Nanobody design against ribosome-binding factor A

The target is ribosome-binding factor A from an unclassified Mesorhizobium, possibly a single domain of it.

Target sequence: MVADEKVKSAISKVVRDKIHSGKILNVVVNRDTTTDGDNILNVYVIFDSKNNKIDARETIGITRQVRNNLSEIGEDSFPIFFYVAKSEAGDLAEAK

Starting nanobody: QVQLVESGGGLVQPGGSLRLSCAASGFTFTDYKMNWYRQVPGQGLEWVTSIKDGGTANYADSVKGRFTVSRDNPKSTVSLQMNSLKPEDTGVYYCMAFNQDSPRNFHWGQGTQVTVSS

Co-folded model of the target and the binder:
């Protein structure tokens, strides 16, 4: 299993490169399995912006580029992205 | 094996009530602060409420006075009483367990659908 810090770093690089409509504060990753047994990564992207939103157009291509970066470090799990405004994050803002 | 299983979601008319429950297993329940989150269609994930092991609860402004969270530590359950429901409360509600002393230790349930519609 690839170390969680390497996974977080690989994902964070892509998200910070692509998203500029809000400030990326943290990327939190939770490993999970679908009902069919497929490995996934639940990725919580915590951001700060004035309207609690990011521009959805900036997320185009993130899944593909993240998958490429994860494959380079031997991580084959599929990433699912959740965008969470800081003001609505609750305890997730403190998760590591 | 850690599990959080939500139940109690459904379809309700505006002004109605629902009670959600989350059954926890596979971890020391009292080490964890329990949370409810929701994902409203077309919106991001939103914190709704939390409750500490001792029962101290906090609420998002949008639900204060309408929602009440509680926990039963001997039964390892957390519940959310939702009153005066509005269409804006529609979404998938997730139970989440968070250990403040070990912030890498958090667990999510699968979610339960709440629909508030005429």
């Amino acid at each position: 299993m690839v170390a969680d810090e390497k996974v977080k770093s690989a994902i964070s690089k892509v998200v910070r490169d692509k998203i500029h409509s809000g400030k990326i504060l943290n990327v939190v990753v939770n490993r999970d399995t679908t009902t069919d047994g497929d490995n996934i990564l639940n990725v919580y992207v915590i951001f700060d912006s004035k309207n609690n939103k990011i521009d959805a157009r900036e997320t185009i291509g993130i899944t593909r580029q993240v998958r490429n970066n994860l494959s380079e470090i031997g991580e084959d799990s599929f990433p699912i992205f959740f965008y969470v405004a800081k003001s609505e994050a609750g305890d997730l803002a403190e998760a590591k | 094996q850690v599990q959080l299983v939500e139940s109690g979601g459904g379809l309700v008319q505006p002004g109605g009530s629902l009670r959600l429950s989350c059954a926890a297993s596979g971890f020391t329940f009292t080490d964890y602060k329990m949370n409810w989150y929701r994902q409203v269609p077309g919106q991001g994930l939103e914190w709704v409420t939390s409750i500490k092991d001792g029962g101290t609860a906090n609420y998002a402004d949008s639900v204060k006075g309408r929602f009440t969270v509680s926990r039963d530590n001997p039964k390892s359950t957390v519940s959310l009483q939702m009153n005066s429901l509005k269409p804006e409360d529609t979404g998938v509600y997730y139970c989440m367990a968070f250990n403040q002393d070990s912030p890498r230790n958090f667990h999510w349930g699968q979610g339960t659908q709440v629909t508030v519609s005429s």

All structures and binding effects described here are predicted by computation, and none is a laboratory measurement.

Trial 1. F98H/F106L likely makes the binder far looser than the incumbent, the best design so far and at present the starting nanobody. Both positions, numbered sequentially along the chain, lie in CDR3. F98 packs against target D91, E94 and A95 near the C-terminus, while F106 rests on target V28, N30 and A95. The variant has no reliable pose, so its contacts are unknown, but shrinking both side chains plausibly removes needed packing.

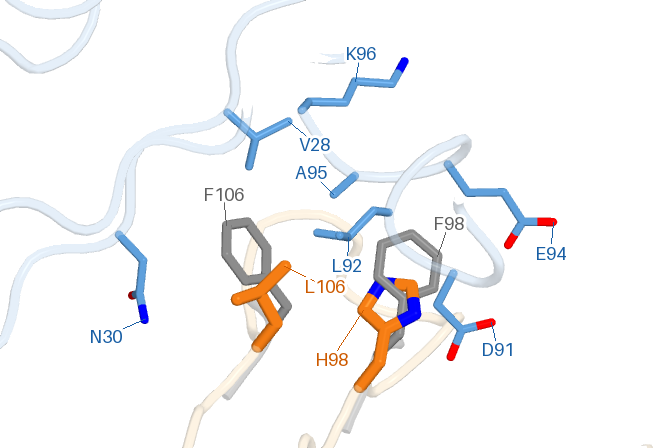
F98H/F106L near target V28, N30, D91, E94 and A95, with old side chains in gray, new ones in orange and target residues in blue. Dashes in these pictures mark polar contacts in a single prediction; some don't hold up in repeat predictions, and the text doesn't count them.

Trial 2. With N35Y/F106L, the predicted complex seems much more loosely bound. N35, in CDR1, packs against target D91 and hydrogen-bonds to it. Tyrosine may be too bulky for that arrangement, but no dependable pose emerges, and its effect cannot be separated from that of leucine at 106.

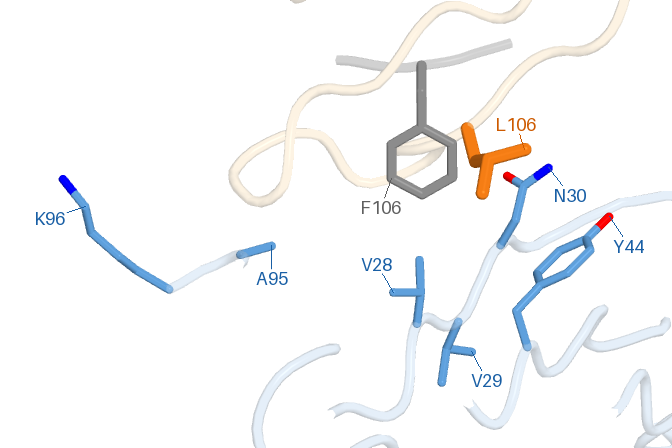
F106L beside target V28, N30, Y44 and A95.

Trial 3. Following F98M/F106V, the modelled complex is far less stable. Both CDR3 rings that meet target A95 are removed, and the binder's placement becomes uncertain. The replacements are still hydrophobic, which suggests that shape and reach matter as well at one or both sites.

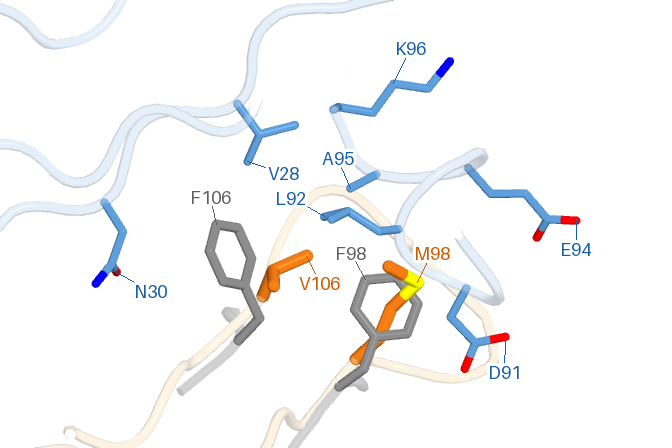
F98M/F106V with target V28, N30, D91, E94 and A95.

Trial 4. With N35R/P103E, the binder is expected to bind the target much less avidly. In the incumbent, N35 holds target D91, and P103 in CDR3 lies against target K96 with a hydrogen bond between their backbones. Each new charge is opposite to that of its target neighbour, yet no convincing pose forms. Matching charges is apparently not enough, perhaps because arginine does not fit at 35.

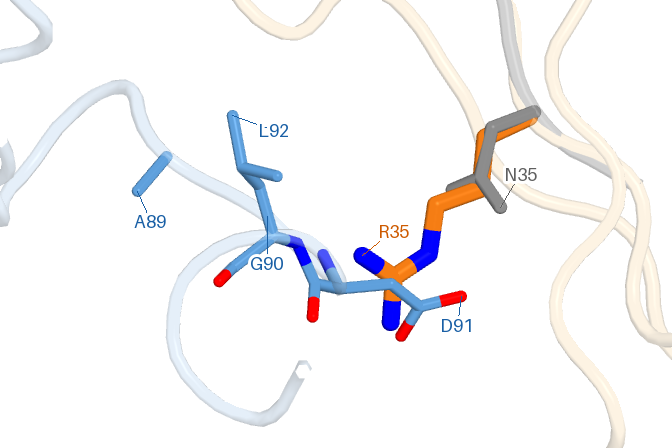
N35R near target A89, G90, D91 and L92, with the variant laid onto the earlier design's pose.

Trial 5. Introduced into the binder, F98R/F106L gives a predicted affinity that is severely compromised. Arginine could in principle pair with target D91 or E94, but the model finds no settled pose. Any electrostatic gain seems insufficient to replace the packing of the two phenylalanines.

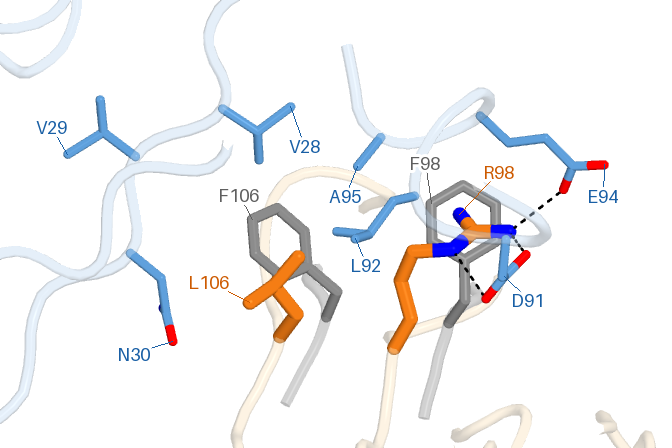
F98R/F106L among target V28, N30, D91, E94 and A95.

Trial 6. F98W/P103N is predicted to leave the complex about as stable as before, and the incumbent stays. W98 packs on the same target residues as F98, suggesting that a large aromatic ring suits the site. N103 gives up proline's hold on target K96, and binder R104 also leaves that residue, but binder N105 hydrogen-bonds to its backbone. Binder F106 adds packing on target Y44 and L92, while N35 loses its packing on D91. These changes may roughly cancel.

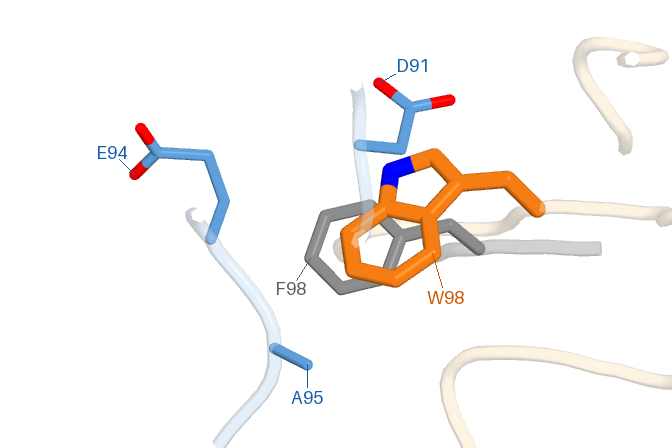
F98W against target D91, E94 and A95.

Trial 7. N35I/P103V likely makes a far looser binder than the incumbent. No trustworthy pose is available to inspect. Isoleucine cannot supply the side-chain hydrogen bond that N35 gives target D91, and this is the more plausible cause, since trial 6 tolerates the loss of proline at 103.

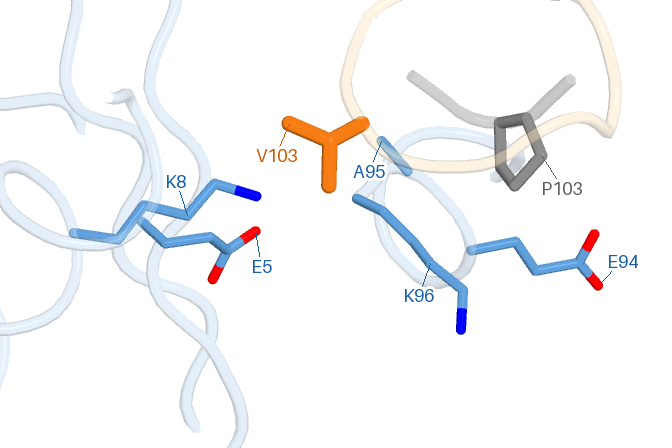
P103V near target E5, K8, E94, A95 and K96, with the variant laid onto the earlier design's pose.

Trial 8. With K33R/R104K, the modelled complex seems about as tightly bound, so neither substitution is kept. R33, in CDR1, preserves the lysine's packing and salt bridge with target D91. K104, in CDR3, has no lasting contact, whereas arginine lay on target K96 and close to the like charge of target K8. Contact with K96 passes from binder P103 to Q100 and N105. Either basic residue appears to serve at 33.

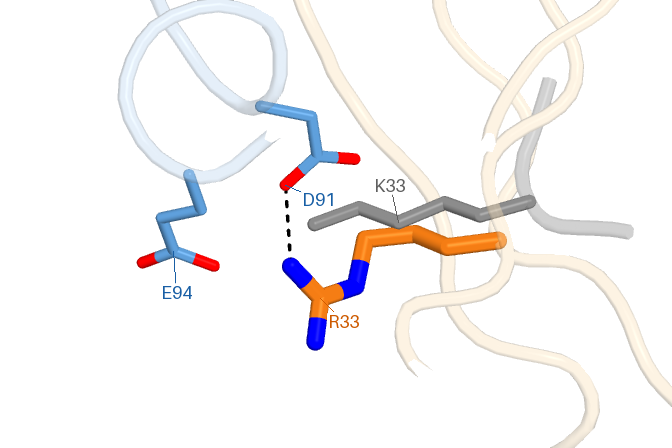
K33R beside target D91 and E94.

Trial 9. Following F98L/F106H, the complex is predicted to be much less stable. Leucine removes the flat ring over target D91, E94 and A95, and histidine brings a smaller, more polar ring to the site by target V28. The pose is unresolved, so either substitution or both may be responsible.

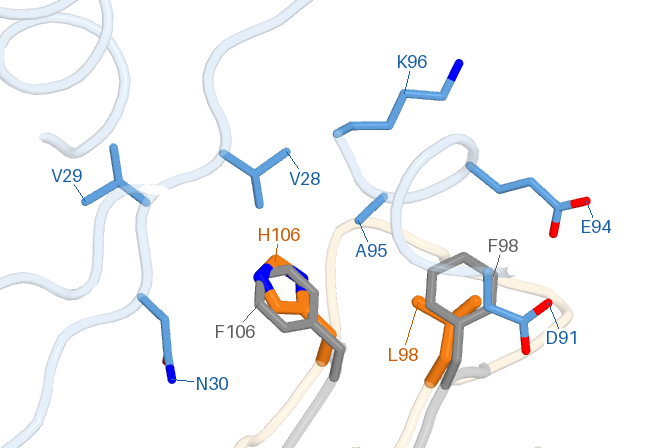
F98L/F106H with target V28, N30, D91, E94 and A95.

Trial 10. With F98L/R104I, the model suggests that the binder binds far less avidly. Isoleucine removes the positive charge near target K8, but the variant has no credible pose. F106 is intact this time, and trial 8 shows that the present contacts of R104 can be given up, so suspicion falls mainly on losing the ring at 98.

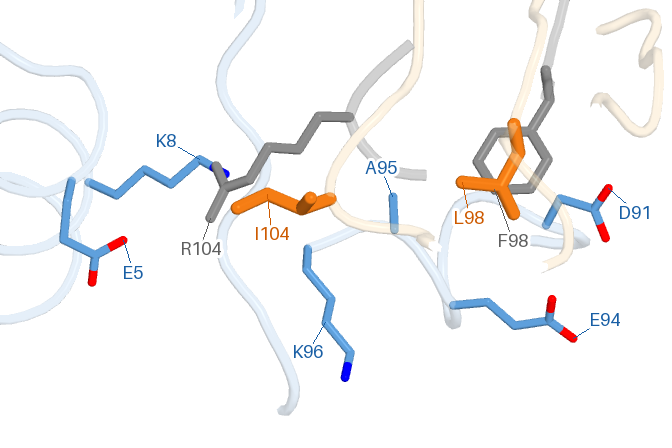
F98L/R104I near target K8, D91, E94, A95 and K96.

Trial 11. N35K/F98R gives a predicted affinity that is roughly conserved, and the incumbent remains. The binder, however, takes a different pose. Both positions leave target D91: K35 forms salt bridges with target D36 and D38 and hydrogen-bonds to the D36 backbone, while R98 packs on D38 and pairs with its charge. The new basic residues seem to favor another acidic patch, so the tie does not show that the original site accepts them.

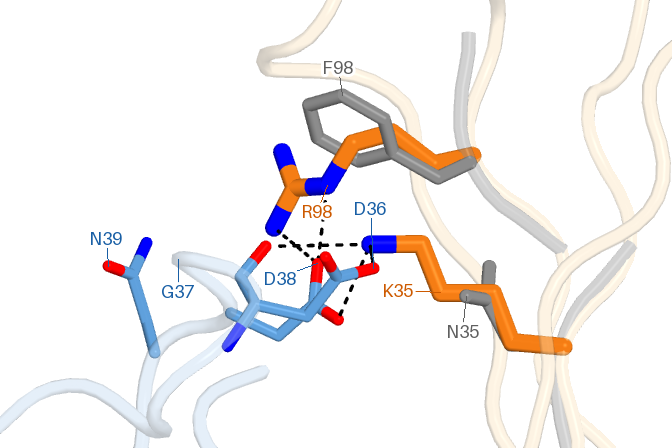
N35K/F98R near target D36, G37, D38 and N39, with the old binder laid onto the new pose.

Trial 12. The computed outcome of F98W/F106L is a destabilized complex. W98 again covers target D91, E94 and A95. L106 only grazes target N30, L92 and A95, and loses the phenylalanine's contact with V28. Because W98 is tolerated in trial 6, poor filling by leucine is the likelier explanation.

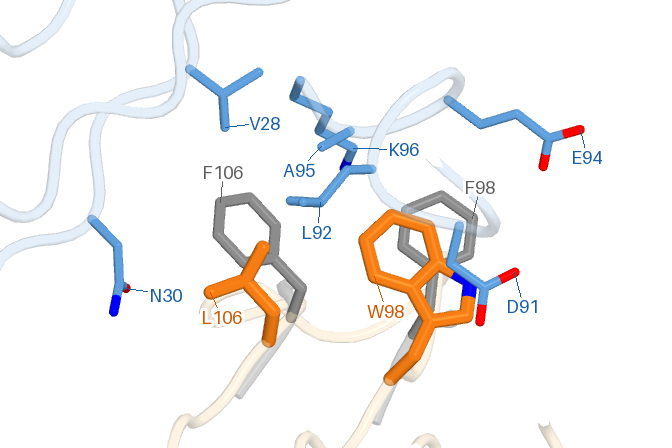
F98W/F106L with target V28, N30, D91, L92, E94 and A95.

Trial 13. N58D/P103Y likely makes the binder tighter, and this variant becomes the incumbent. Position 58, in CDR2, has no steady target contact before or after, and Y103 only brushes target K96, where proline was packed and hydrogen-bonded. Elsewhere, the binder backbone at Q100 and S102 hydrogen-bonds to K96 and binder M96 packs on target D91, while F98 leaves target A95 and R104 leaves K96. CDR3 may be settling differently, but neither substitution can be credited alone.

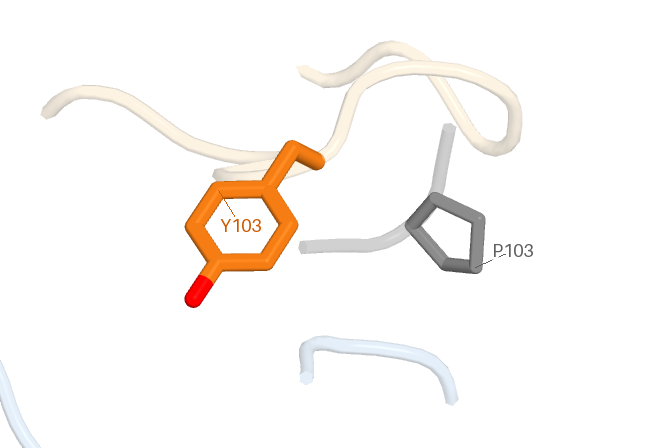
P103Y, with the old binder laid onto the new pose and no target residue close enough to be drawn.

Trial 14. With S102G/R104T, the predicted complex seems more loosely bound. In the new incumbent, R104 forms a salt bridge with target D4, which neutral threonine cannot make. G102 loses the backbone hydrogen bond to target K96, as does binder Q100, and binder N105 releases target E94 and A95. The missing charge pair and a more flexible CDR3 could both contribute.

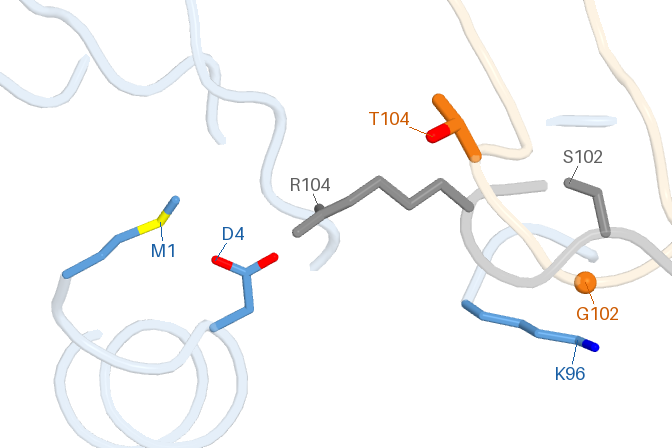
S102G/R104T near target M1, D4 and K96.

Trial 15. Following Q100K/F106M, the modelled complex is more stable, and both substitutions are carried forward. M106 keeps target V28 and N30 and trades A95 for Y44 and L92, while F98 regains A95. A long, flexible side chain may fit this surface better than a rigid ring or the shorter leucine. K100, in CDR3, hardly touches target K96, and its backbone hydrogen bond is gone, along with those binder S102 and N105 made to the target. Binder M96 also leaves target D91. The packing at 106 is a plausible source of the gain, though it is not isolated.

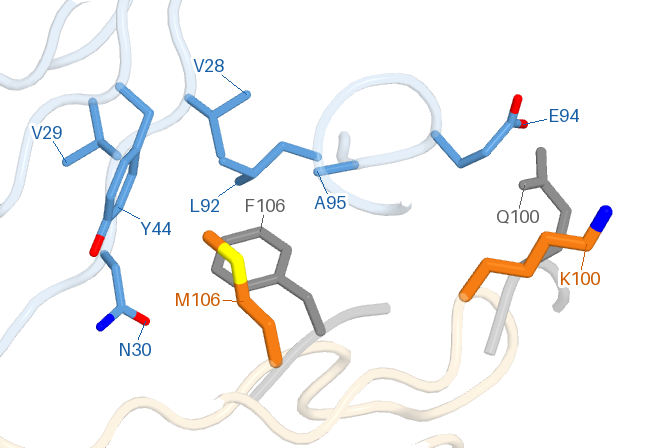
Q100K/F106M among target V28, N30, Y44, L92, E94 and A95.

Trial 16. With D101Y/N105G, the binder is expected to bind more avidly, and the variant takes over as incumbent. Both positions are in CDR3. Residue 101 has no steady contact in either form, and glycine gives up the faint touch of N105 on target K96. Binder R104 also comes near the like charge of target R31. These contacts do not explain the gain, which may involve loop shape or the removal of a negative charge.

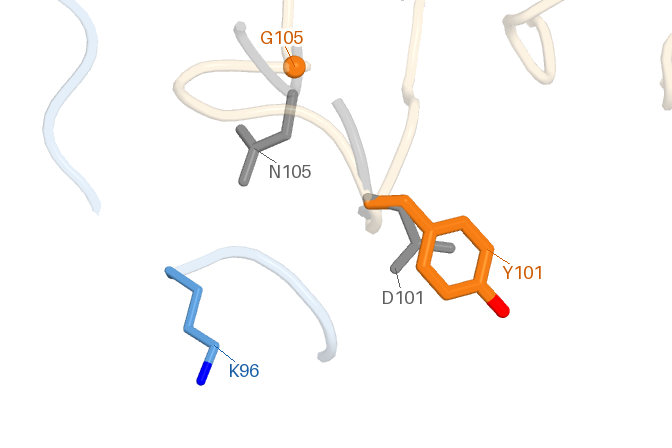
D101Y/N105G near target K96.

Trial 17. Introduced into the incumbent, N35L/Y103R gives a predicted affinity that is badly compromised. L35 still packs on target D91 but cannot hydrogen-bond to it. R103 makes no lasting contact, although the tyrosine only skimmed target D4. Leaving the D91 carboxylate against a nonpolar side chain is the likelier cost, consistent with trial 7.

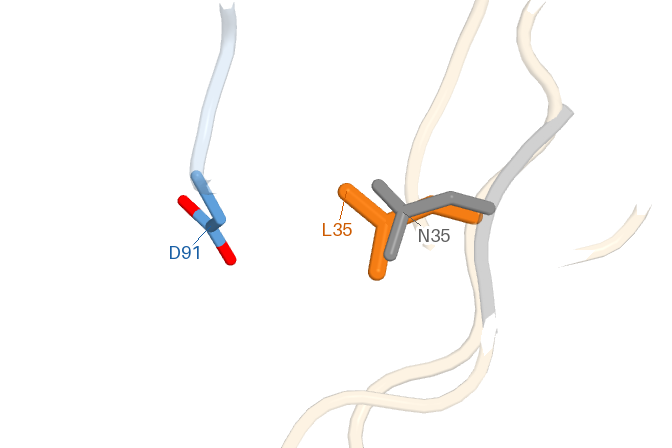
N35L against target D91.

Trial 18. Y103P/M106F is predicted to destabilize the complex greatly. Both substitutions restore starting residues. F106 keeps target V28 and N30 but contacts A95 in place of Y44, and P103 loses the light touch on target D4 without recovering K96. Binder K100 loses the salt bridge it makes with target E94 in the incumbent, and framework L45 loses its packing on target F82. The effects thus seem to spread beyond the substituted sites.

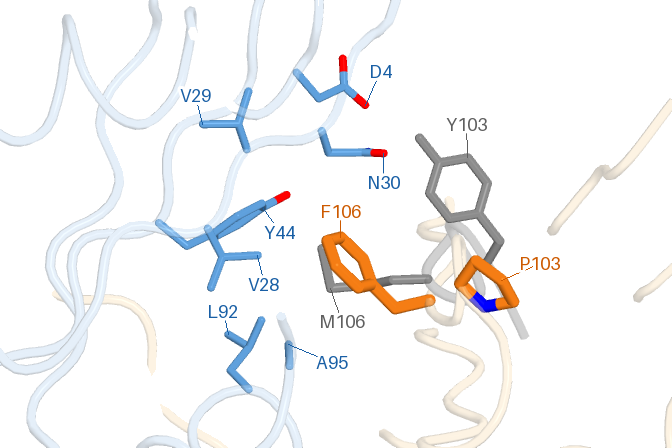
Y103P/M106F with target D4, V28, N30, Y44, L92 and A95.

Trial 19. K100S/M106F likely makes the binder far looser than the incumbent. S100 exchanges the salt bridge with target E94 for a backbone hydrogen bond to target K96, and F106 again trades Y44 for A95. New packing of binder M96 on target L92 does not appear to compensate. As in trial 18, the Y44 contact and the E94 bridge go together, so their contributions cannot be separated.

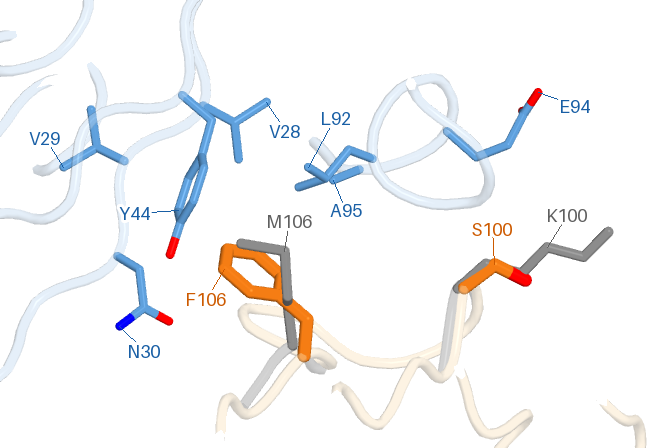
K100S/M106F among target V28, N30, Y44, L92, E94 and A95.

The best design is the incumbent from trial 16, carrying N58D/Q100K/D101Y/P103Y/N105G/F106M. Its interface is modelled with confidence, and it is predicted to bind far better than the starting nanobody.

Final sequence: QVQLVESGGGLVQPGGSLRLSCAASGFTFTDYKMNWYRQVPGQGLEWVTSIKDGGTADYADSVKGRFTVSRDNPKSTVSLQMNSLKPEDTGVYYCMAFNKYSYRGMHWGQGTQVTVSS

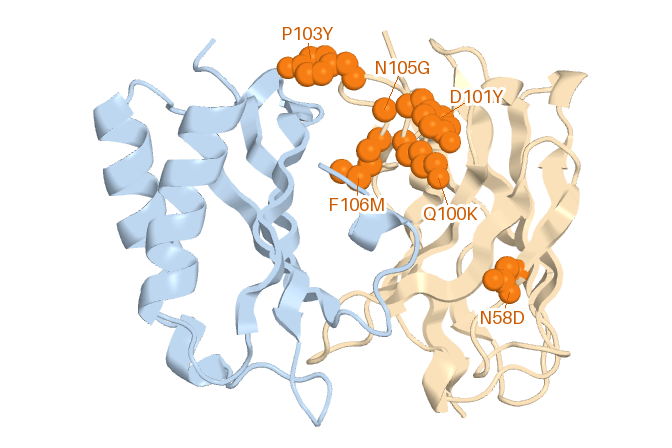
The final complex, with the target in pale blue, the binder in pale orange and side chains that differ from the start as orange spheres.

The predictions favor a binder that holds both the target's C-terminal stretch and its neighbouring strands. Target D91 is best met by a basic side chain at 33, asparagine at 35 to donate a hydrogen bond, and phenylalanine or tryptophan at 98, which also covers target E94 and A95. Methionine is favored at 106, where it packs on target V28, N30 and Y44. K100 and R104 supply positive charges for target E94 and D4, although R104 also sits near the like charge of target R31.

The nanobody framework carries much of the remaining interface and is never varied, so its side-chain preferences are untested. Y37 hydrogen-bonds to the backbone of target A89, D91 and L92, and W47 meets target E88 and G90. Q39 and L45 cover target F82, with L45 also reaching Y44, Y83 and V84, and W108 engages target Y44 and L92. Binder E46 lies near the like charge of target E88. D58, Y101, Y103 and G105 arrive with predicted gains but make little or no contact, and their individual value is unknown.

The predictions argue against nonpolar or bulky residues at 35, smaller or non-aromatic residues at 98, and leucine, valine, histidine or a return to phenylalanine at 106. They also discourage removing the charges at 100 and 104, or placing basic residues at both 35 and 98, which can move the binder to another site for no expected gain. Since every trial pairs substitutions, these single-position preferences remain inferences.